# A minibinder for Immunity protein 52 domain-containing protein

Target sequence: MVNALIGLVKTIRPSFACVDVKSRTPEKGLVTYQIDRRLYQHREFFGWMGFVPAQITHAQIRDAHAVHPVDGLGTVIVSVPGVFDPADDAQVERVHRLERDLASYNLLPVTDPHFKG

Starting binder: SDAELDKARKRAARAALAAALKAALPLLKPQAKADPTVQVTIIVSVILHVPLSDGSIKRYEFVGSIKSKPRKPGQ

Modelled complex:
């Protein structure tokens, strides 16, 4: 997975990327991080893993599971070990702490800068 | 050519989505094991912000899913 995301970053050269995981069962319905559990309303979410266009160290984002530099383009970050489960409160809280750090570095893009709410 | 570069970019995005779906397969087993008569669907999105030449940023979302095969009651 991480290698595929690194390959995507090198090919497309985005200013940001992230990966969301959702699950659905008939009895639980759809649980999504993006819609139900995200930290910020007017910034992008990060979720399971993603890319930011800055060199950032593990010490700066201590809650991340892994940090992968990408050839001067920026950093691929993995939030949790294994598959992110947006129904798991502990994982969601961990991702919130990571997103707080990323927002403090201005690395979590504003998605609707003209929205006045 | 510009057209071939664009095809390569789309191919890379789809490869990342396929890899994400494959990596998400372990999430199916615990949910399906809890009730094997229930279909579990895992949905993965790859979201990109791509700077355009006019200074704007375009947001893309590539979506895929995998589903368990539920067992009928009594099997």
């Amino acid at each position: 997975m991480v290698n595929a995301l690194i390959g995507l970053v090198k090919t497309i050269r985005p200013s940001f990327a992230c990966v969301d995981v959702k699950s659905r069962t008939p009895e639980k319905g759809l649980v999504t991080y993006q819609i139900d559990r995200r930290l910020y309303q007017h910034r992008e979410f990060f979720g399971w893993m993603g890319f930011v266009p800055a060199q950032i160290t593990h010490a700066q984002i201590r809650d991340a599971h892994a940090v992968h530099p990408v050839d001067g383009l920026g950093t691929v970050i993995v939030s949790v070990p294994g598959v992110f489960d947006p129904a798991d409160d502990a994982q969601v809280e961990r991702v919130h702490r990571l997103e707080r750090d990323l927002a403090s570095y201005n690395l979590l893009p504003v998605t609707d800068p003209h929205f006045k709410g | 050519s510009d057209a071939e570069l664009d095809k390569a970019r789309k191919r890379a995005a789809r490869a990342a989505l396929a890899a994400a779906l494959k990596a998400a397969l372990p999430l199916l087993k615990p949910q399906a094991k809890a009730d094997p008569t229930v279909q579990v669907t895992i949905i993965v999105s790859v979201i990109l912000h791509v700077p355009l030449s006019d200074g704007s940023i375009k947001r893309y979302e590539f979506v895929g899913s995998i589903k368990s095969k539920p067992r009928k009651p009594g099997q």

All structures and outcomes here are computed predictions, not laboratory measurements.

## The binder's helix and strands

Step 1. Binder A24, in the helix, only grazes target W48 and V83. What does A24->V do?

Prediction: Modelled binding is about the same, so the starting binder remains the working design. Valine rests against both target residues, but this extra hydrophobic contact seems to add little.

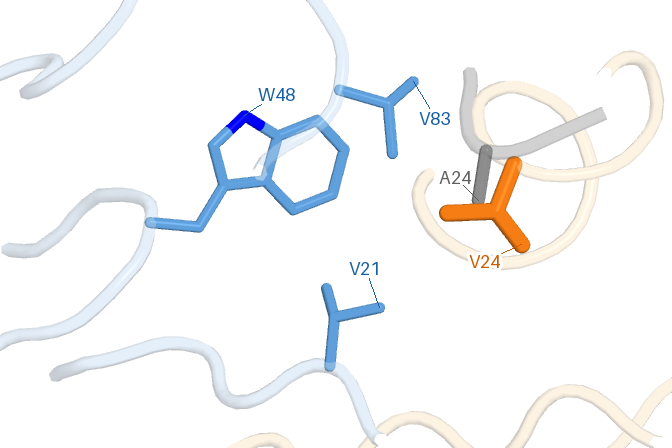
A24->V beside target V21, W48 and V83, with the old side chain gray, the new one orange and target residues blue. Throughout, dashed lines are the polar contacts of just the one model drawn; the text follows the consensus of the predictions, so the two can differ.

Step 2. Binder R59, in the second strand, forms a salt bridge with target E44. How does R59->T fare?

Prediction: It is expected neither to help nor to hurt, and R59 stays. The salt bridge disappears and contacts shift elsewhere, which suggests that this charge pair is dispensable.

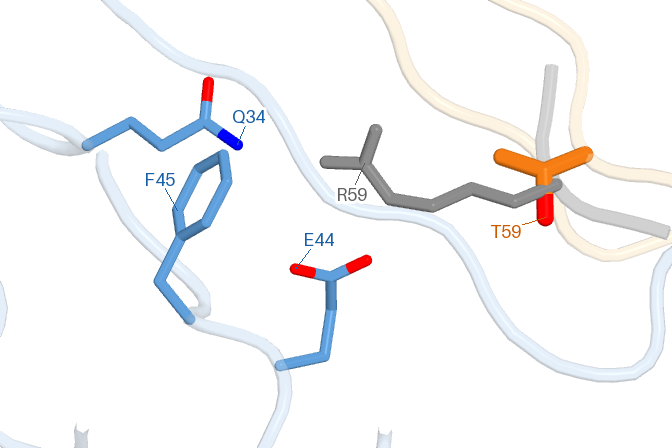
R59->T near target Q34, E44 and F45.

Step 3. Binder L25, in the helix, has no lasting contact with the target. What follows from L25->K?

Prediction: Computed binding holds level, and leucine stays. Lysine finds no partner either, probably because the target is out of reach.

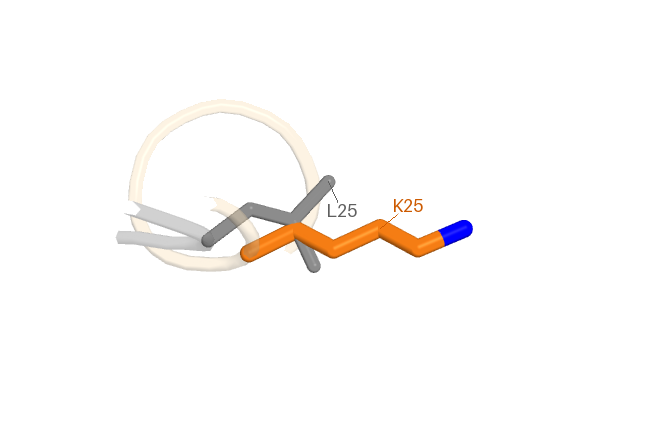
L25->K, with no target residue close enough to draw.

Step 4. Binder V44, in the first strand, brushes target V19 and D20. What is the effect of V44->L?

Prediction: Little change in binding is expected, so V44 remains. Leucine reaches target V21 and W48, but gains may be offset by losses, including the hydrogen bond from binder S45 to target K22.

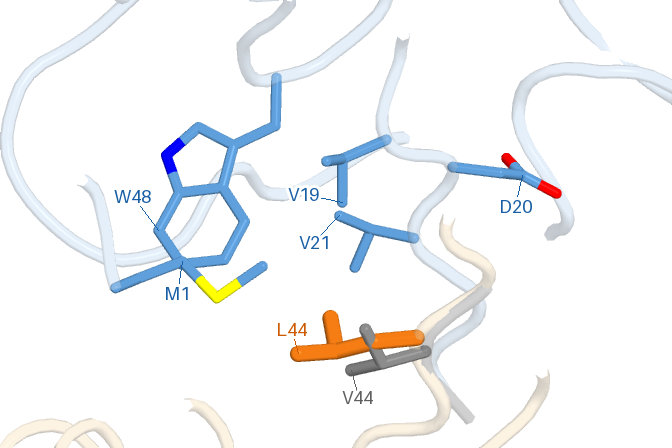
V44->L among target V19, D20, V21 and W48.

Step 5. Binder A8, early in the helix, has no consistent target partner. How does A8->L compare?

Prediction: The modelled interaction is much as before, and the replacement is dropped. Leucine meets target T11, a contact perhaps too peripheral to matter.

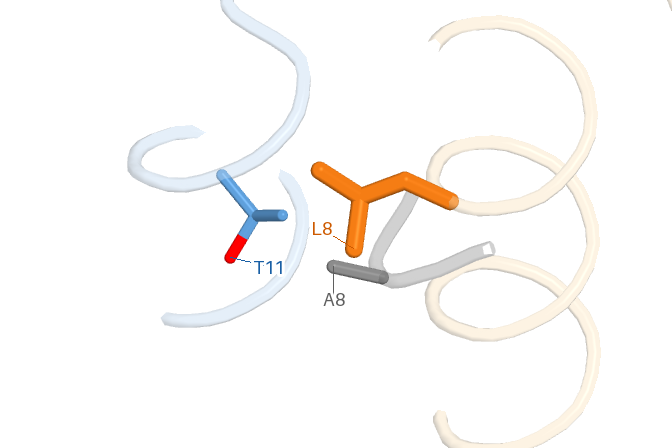
A8->L next to target T11.

Step 6. Binder R59 still pairs with target E44. What happens with R59->Y?

Prediction: Modelled binding is similar, and arginine stays. Tyrosine makes no stable target contact, so the result agrees with threonine's: the salt bridge appears to contribute little.

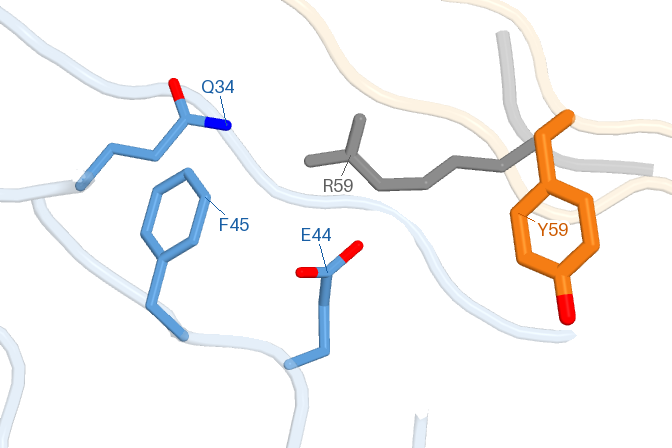
R59->Y near target Q34, E44 and F45.

## The helix, from target V83 and D85 to L8 and M1

Step 7. Binder L27 lies against V83 and D85 in a target loop. What does L27->Y do?

Prediction: Expected binding hardly moves, so L27 remains. Tyrosine keeps target V83 but loses D85, and the aromatic ring seems to offer no advantage over leucine.

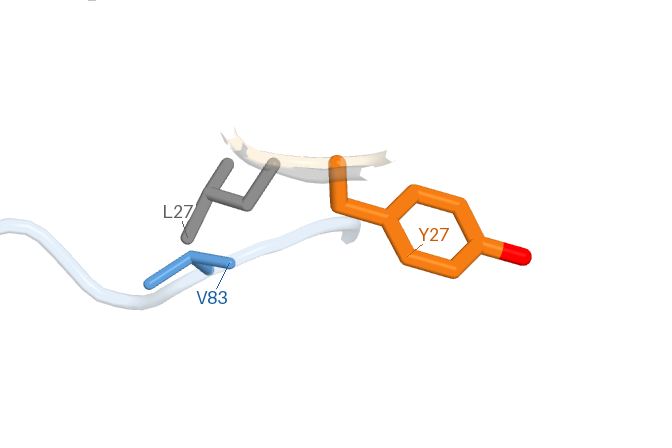
L27->Y beside target V83, with the old binder superimposed on the new pose.

Step 8. Binder P30, late in the helix, makes no sustained target contact. How does P30->K fare?

Prediction: Predicted binding is far stronger, and K30 enters the working design. Lysine only skims target D85, so direct contact does not explain so large a gain. Proline lacks the backbone NH used in helical hydrogen bonds, and removing it may steady the helix. A positive charge near the target's aspartate may also help.

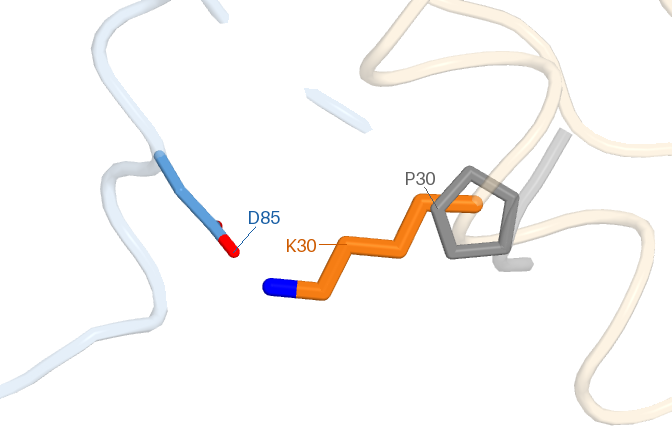
P30->K near target D85.

Step 9. Binder A12 now sits against L8 and T11 of the target. What follows from A12->Y?

Prediction: The modelled interaction is about as strong, and A12 stays. Tyrosine touches target T11 and I12, while binder positions 12 and 16 both lose target L8. This looks like an even trade.

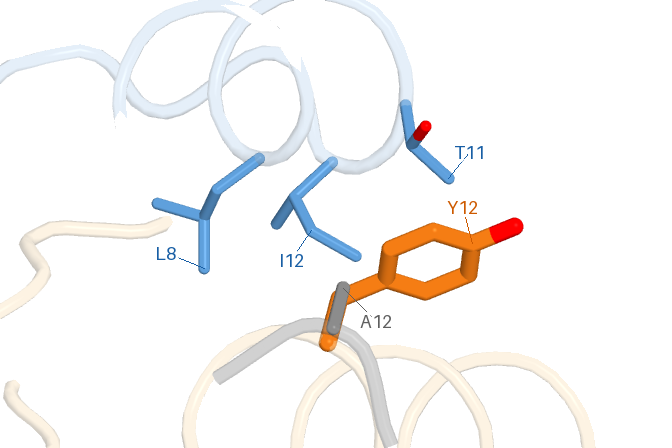
A12->Y beside target L8, T11 and I12.

Step 10. Binder A24 remains in faint contact with target W48 and V83. What is the effect of A24->M?

Prediction: The replacement is predicted to weaken binding and is discarded. Methionine reaches target V21, W48 and V83, but binder A23 loses target W48 and binder I42 loses target S23. Since valine is tolerated in the starting binder, the longer methionine may overfill this space and push its neighbours off the target.

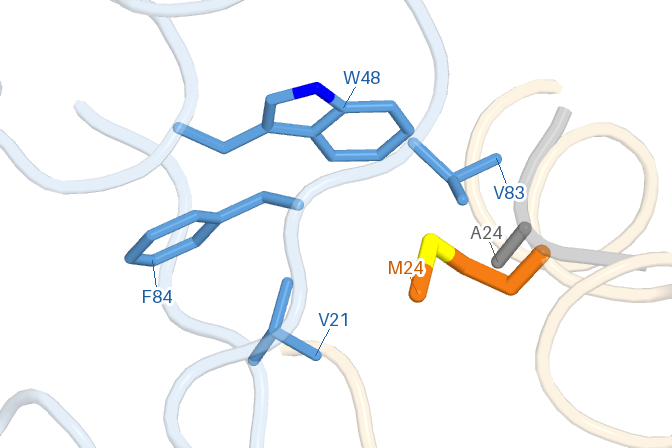
A24->M among target V21, W48, V83 and F84.

Step 11. Binder A20 rests on target M1. How does A20->S compare?

Prediction: Computed binding is essentially unchanged, and alanine stays. Serine keeps the same contact, probably because it is nearly as small, and its hydroxyl gains no target hydrogen bond.

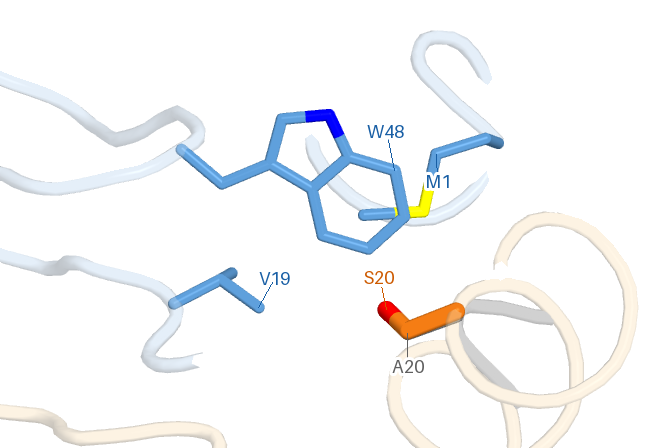
A20->S near target M1, V19 and W48.

## Around the target's first helix and adjoining strand

Step 12. Binder P51, in the first strand, nestles against target P14 and S15. What happens with P51->R?

Prediction: No clear shift in binding is predicted, so P51 remains. Arginine gives up both contacts without settling on others, suggesting that they carry little weight.

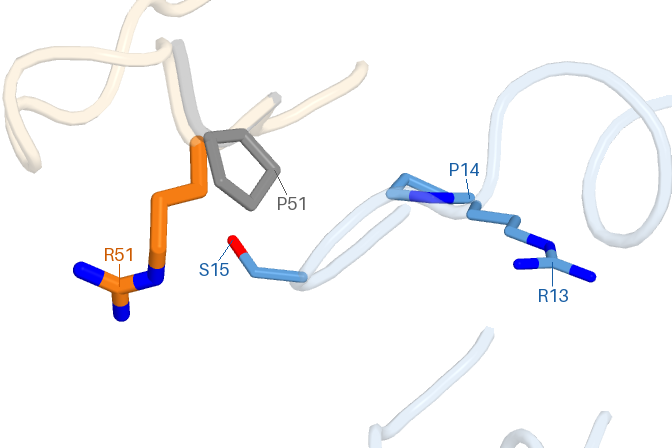
P51->R beside target R13, P14 and S15.

Step 13. In the binder helix, A12 still touches target L8 and T11. What does A12->Q do?

Prediction: The replacement is expected to be neutral and is set aside. Like tyrosine, glutamine keeps target T11 and exchanges L8 for I12. The position seems to accept larger side chains without rewarding them.

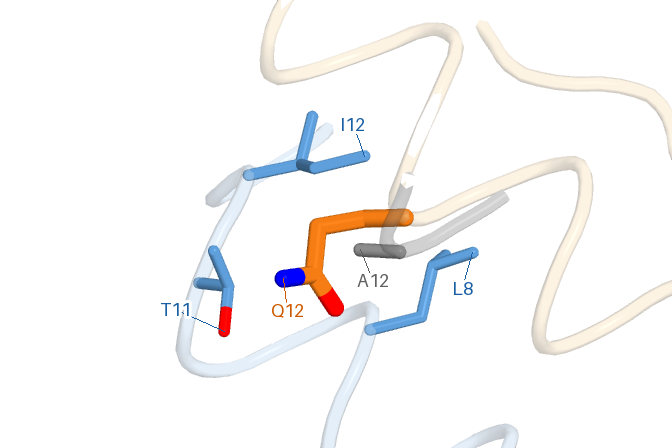
A12->Q beside target L8, T11 and I12.

Step 14. Binder H49, in the first strand, makes backbone hydrogen bonds with target S15 and F16, lies against F16, E44 and P109, and hydrogen-bonds to E44. How does H49->R fare?

Prediction: Modelled binding stays level, and H49 is retained. Arginine preserves the backbone bonds and packing and forms a salt bridge with target E44. Such a charge pair, which competes with water, may be worth no more than the hydrogen bond it replaces.

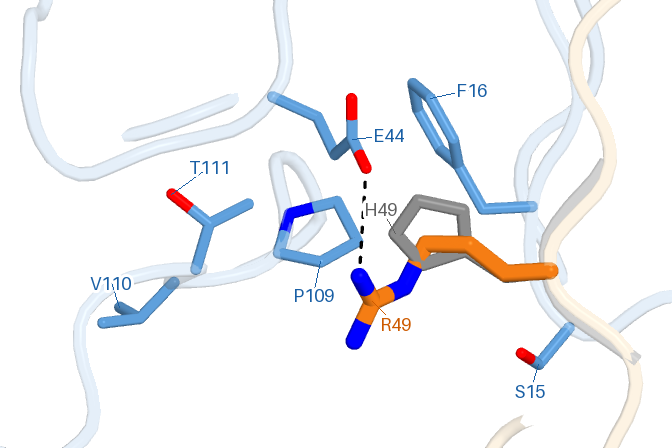
H49->R among target S15, F16, E44 and P109.

Step 15. On the same strand, binder I47 pairs its backbone with target C18 and leans on C18 and F45. What follows from I47->Q?

Prediction: Expected binding is comparable, so I47 stays. Glutamine keeps the contacts with target C18 but loses F45. Binder V46 and L48 pick up target V19 and A17, respectively, which may compensate.

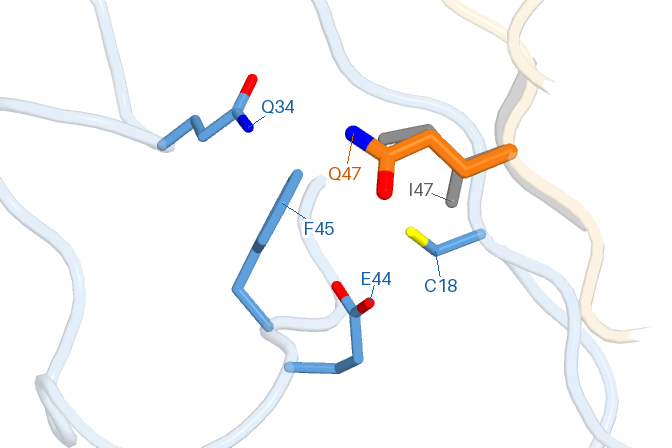
I47->Q near target C18, E44 and F45.

Step 16. Binder A16, midway along the helix, contacts target L8. What is the effect of A16->L?

Prediction: The modelled interaction gets stronger, and L16 joins K30 in the working design. Leucine fits against A4, L5 and L8 of the target helix, although binder A12 loses target T11. The larger side chain probably buries a hydrophobic patch that alanine is too short to cover.

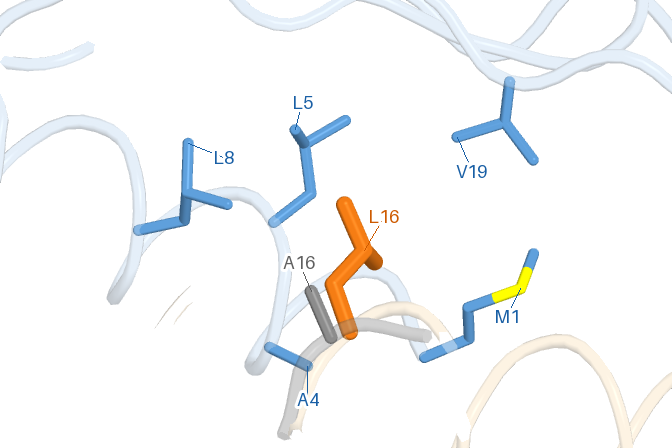
A16->L among target A4, L5, L8 and V19.

## The binder's connecting loop and strands

Step 17. Binder D35, in the loop after the helix, has no regular target partner. How does D35->N compare?

Prediction: Computed binding is much the same, and D35 remains. Asparagine just reaches target T25 and E27. Removing a negative charge near that glutamate could ease repulsion, but the approach is probably too loose to matter.

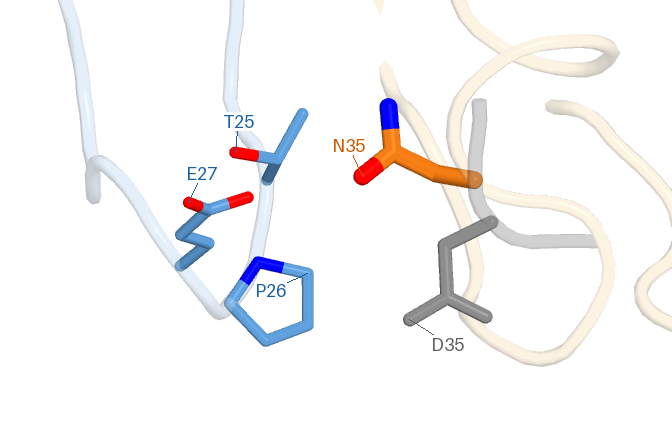
D35->N near target T25, P26 and E27.

Step 18. Binder I57, in the second strand, lightly brushes target S15. What happens with I57->Y?

Prediction: The replacement is predicted to leave binding about where it is, and I57 stays. Tyrosine makes only glancing contact with target S15, V110 and T111, likely burying little surface. A new salt bridge from binder E61 to target K22 brings no evident net gain.

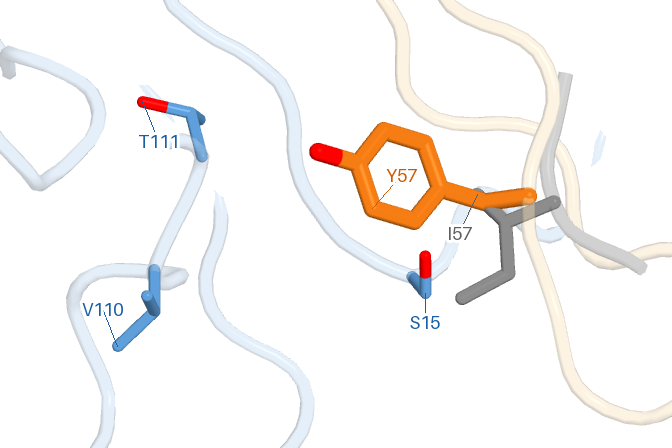
I57->Y beside target S15, V110 and T111.

Step 19. Binder S45, in the first strand, pairs its backbone with target D20 and hydrogen-bonds to target K22. What does S45->T do?

Prediction: It is predicted to strengthen binding, and T45 is carried forward. The backbone pairing persists, while binder positions 45 and 43 lose their hydrogen bond and packing, respectively, with target K22. Elsewhere, binder L16 reaches target V19, binder K30 forms a salt bridge with target D85, and binder Q31 hydrogen-bonds to target S23. Beta-branched threonine favors strand geometry, so it may firm up the strand and let the helix settle more closely.

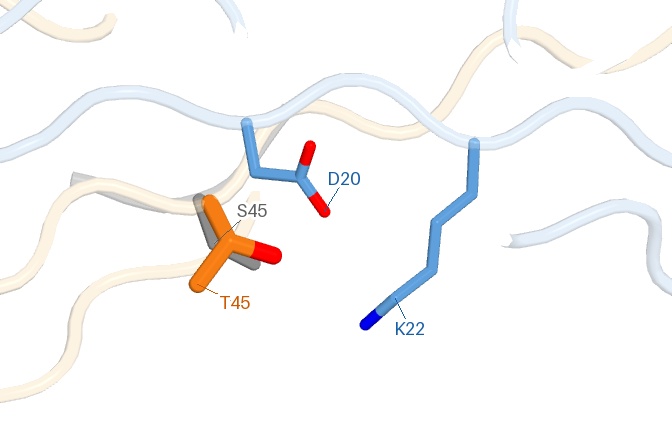
S45->T beside target D20 and K22.

## The whole interface

The best design combines P30->K, A16->L and S45->T. Its predicted binding is far stronger than the starting binder's, and its interface is modelled with confidence.

Final binder: SDAELDKARKRAARALLAAALKAALPLLKKQAKADPTVQVTIIVTVILHVPLSDGSIKRYEFVGSIKSKPRKPGQ

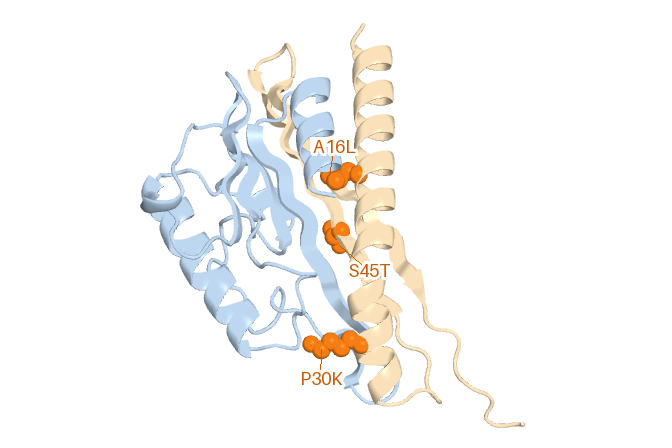
The final complex, with the target pale blue, the binder pale orange and side chains that differ from the start as orange spheres.

The predictions favor a binder that pairs a strand with the target's and lays a helix alongside. Binder positions 41, 43, 45, 47 and 49 make backbone hydrogen bonds along the target from R24 to S15. Threonine is preferred to serine at 45, while 47 and 49 tolerate replacements that preserve the pairing.

On the binder helix, the models favor hydrophobic leucine at 16, against target A4, L5, L8 and V19, and helix-compatible lysine at 30, near target D85. Between them, binder A20, A23 and L27 provide nonpolar contact with target M1, W48 and V83.

The predictions argue against proline at binder position 30 and a long side chain such as methionine at 24, where alanine or valine fits. They show little reward for extra bulk at binder positions 8, 12, 27, 44 and 57, or for salt bridges to target E44.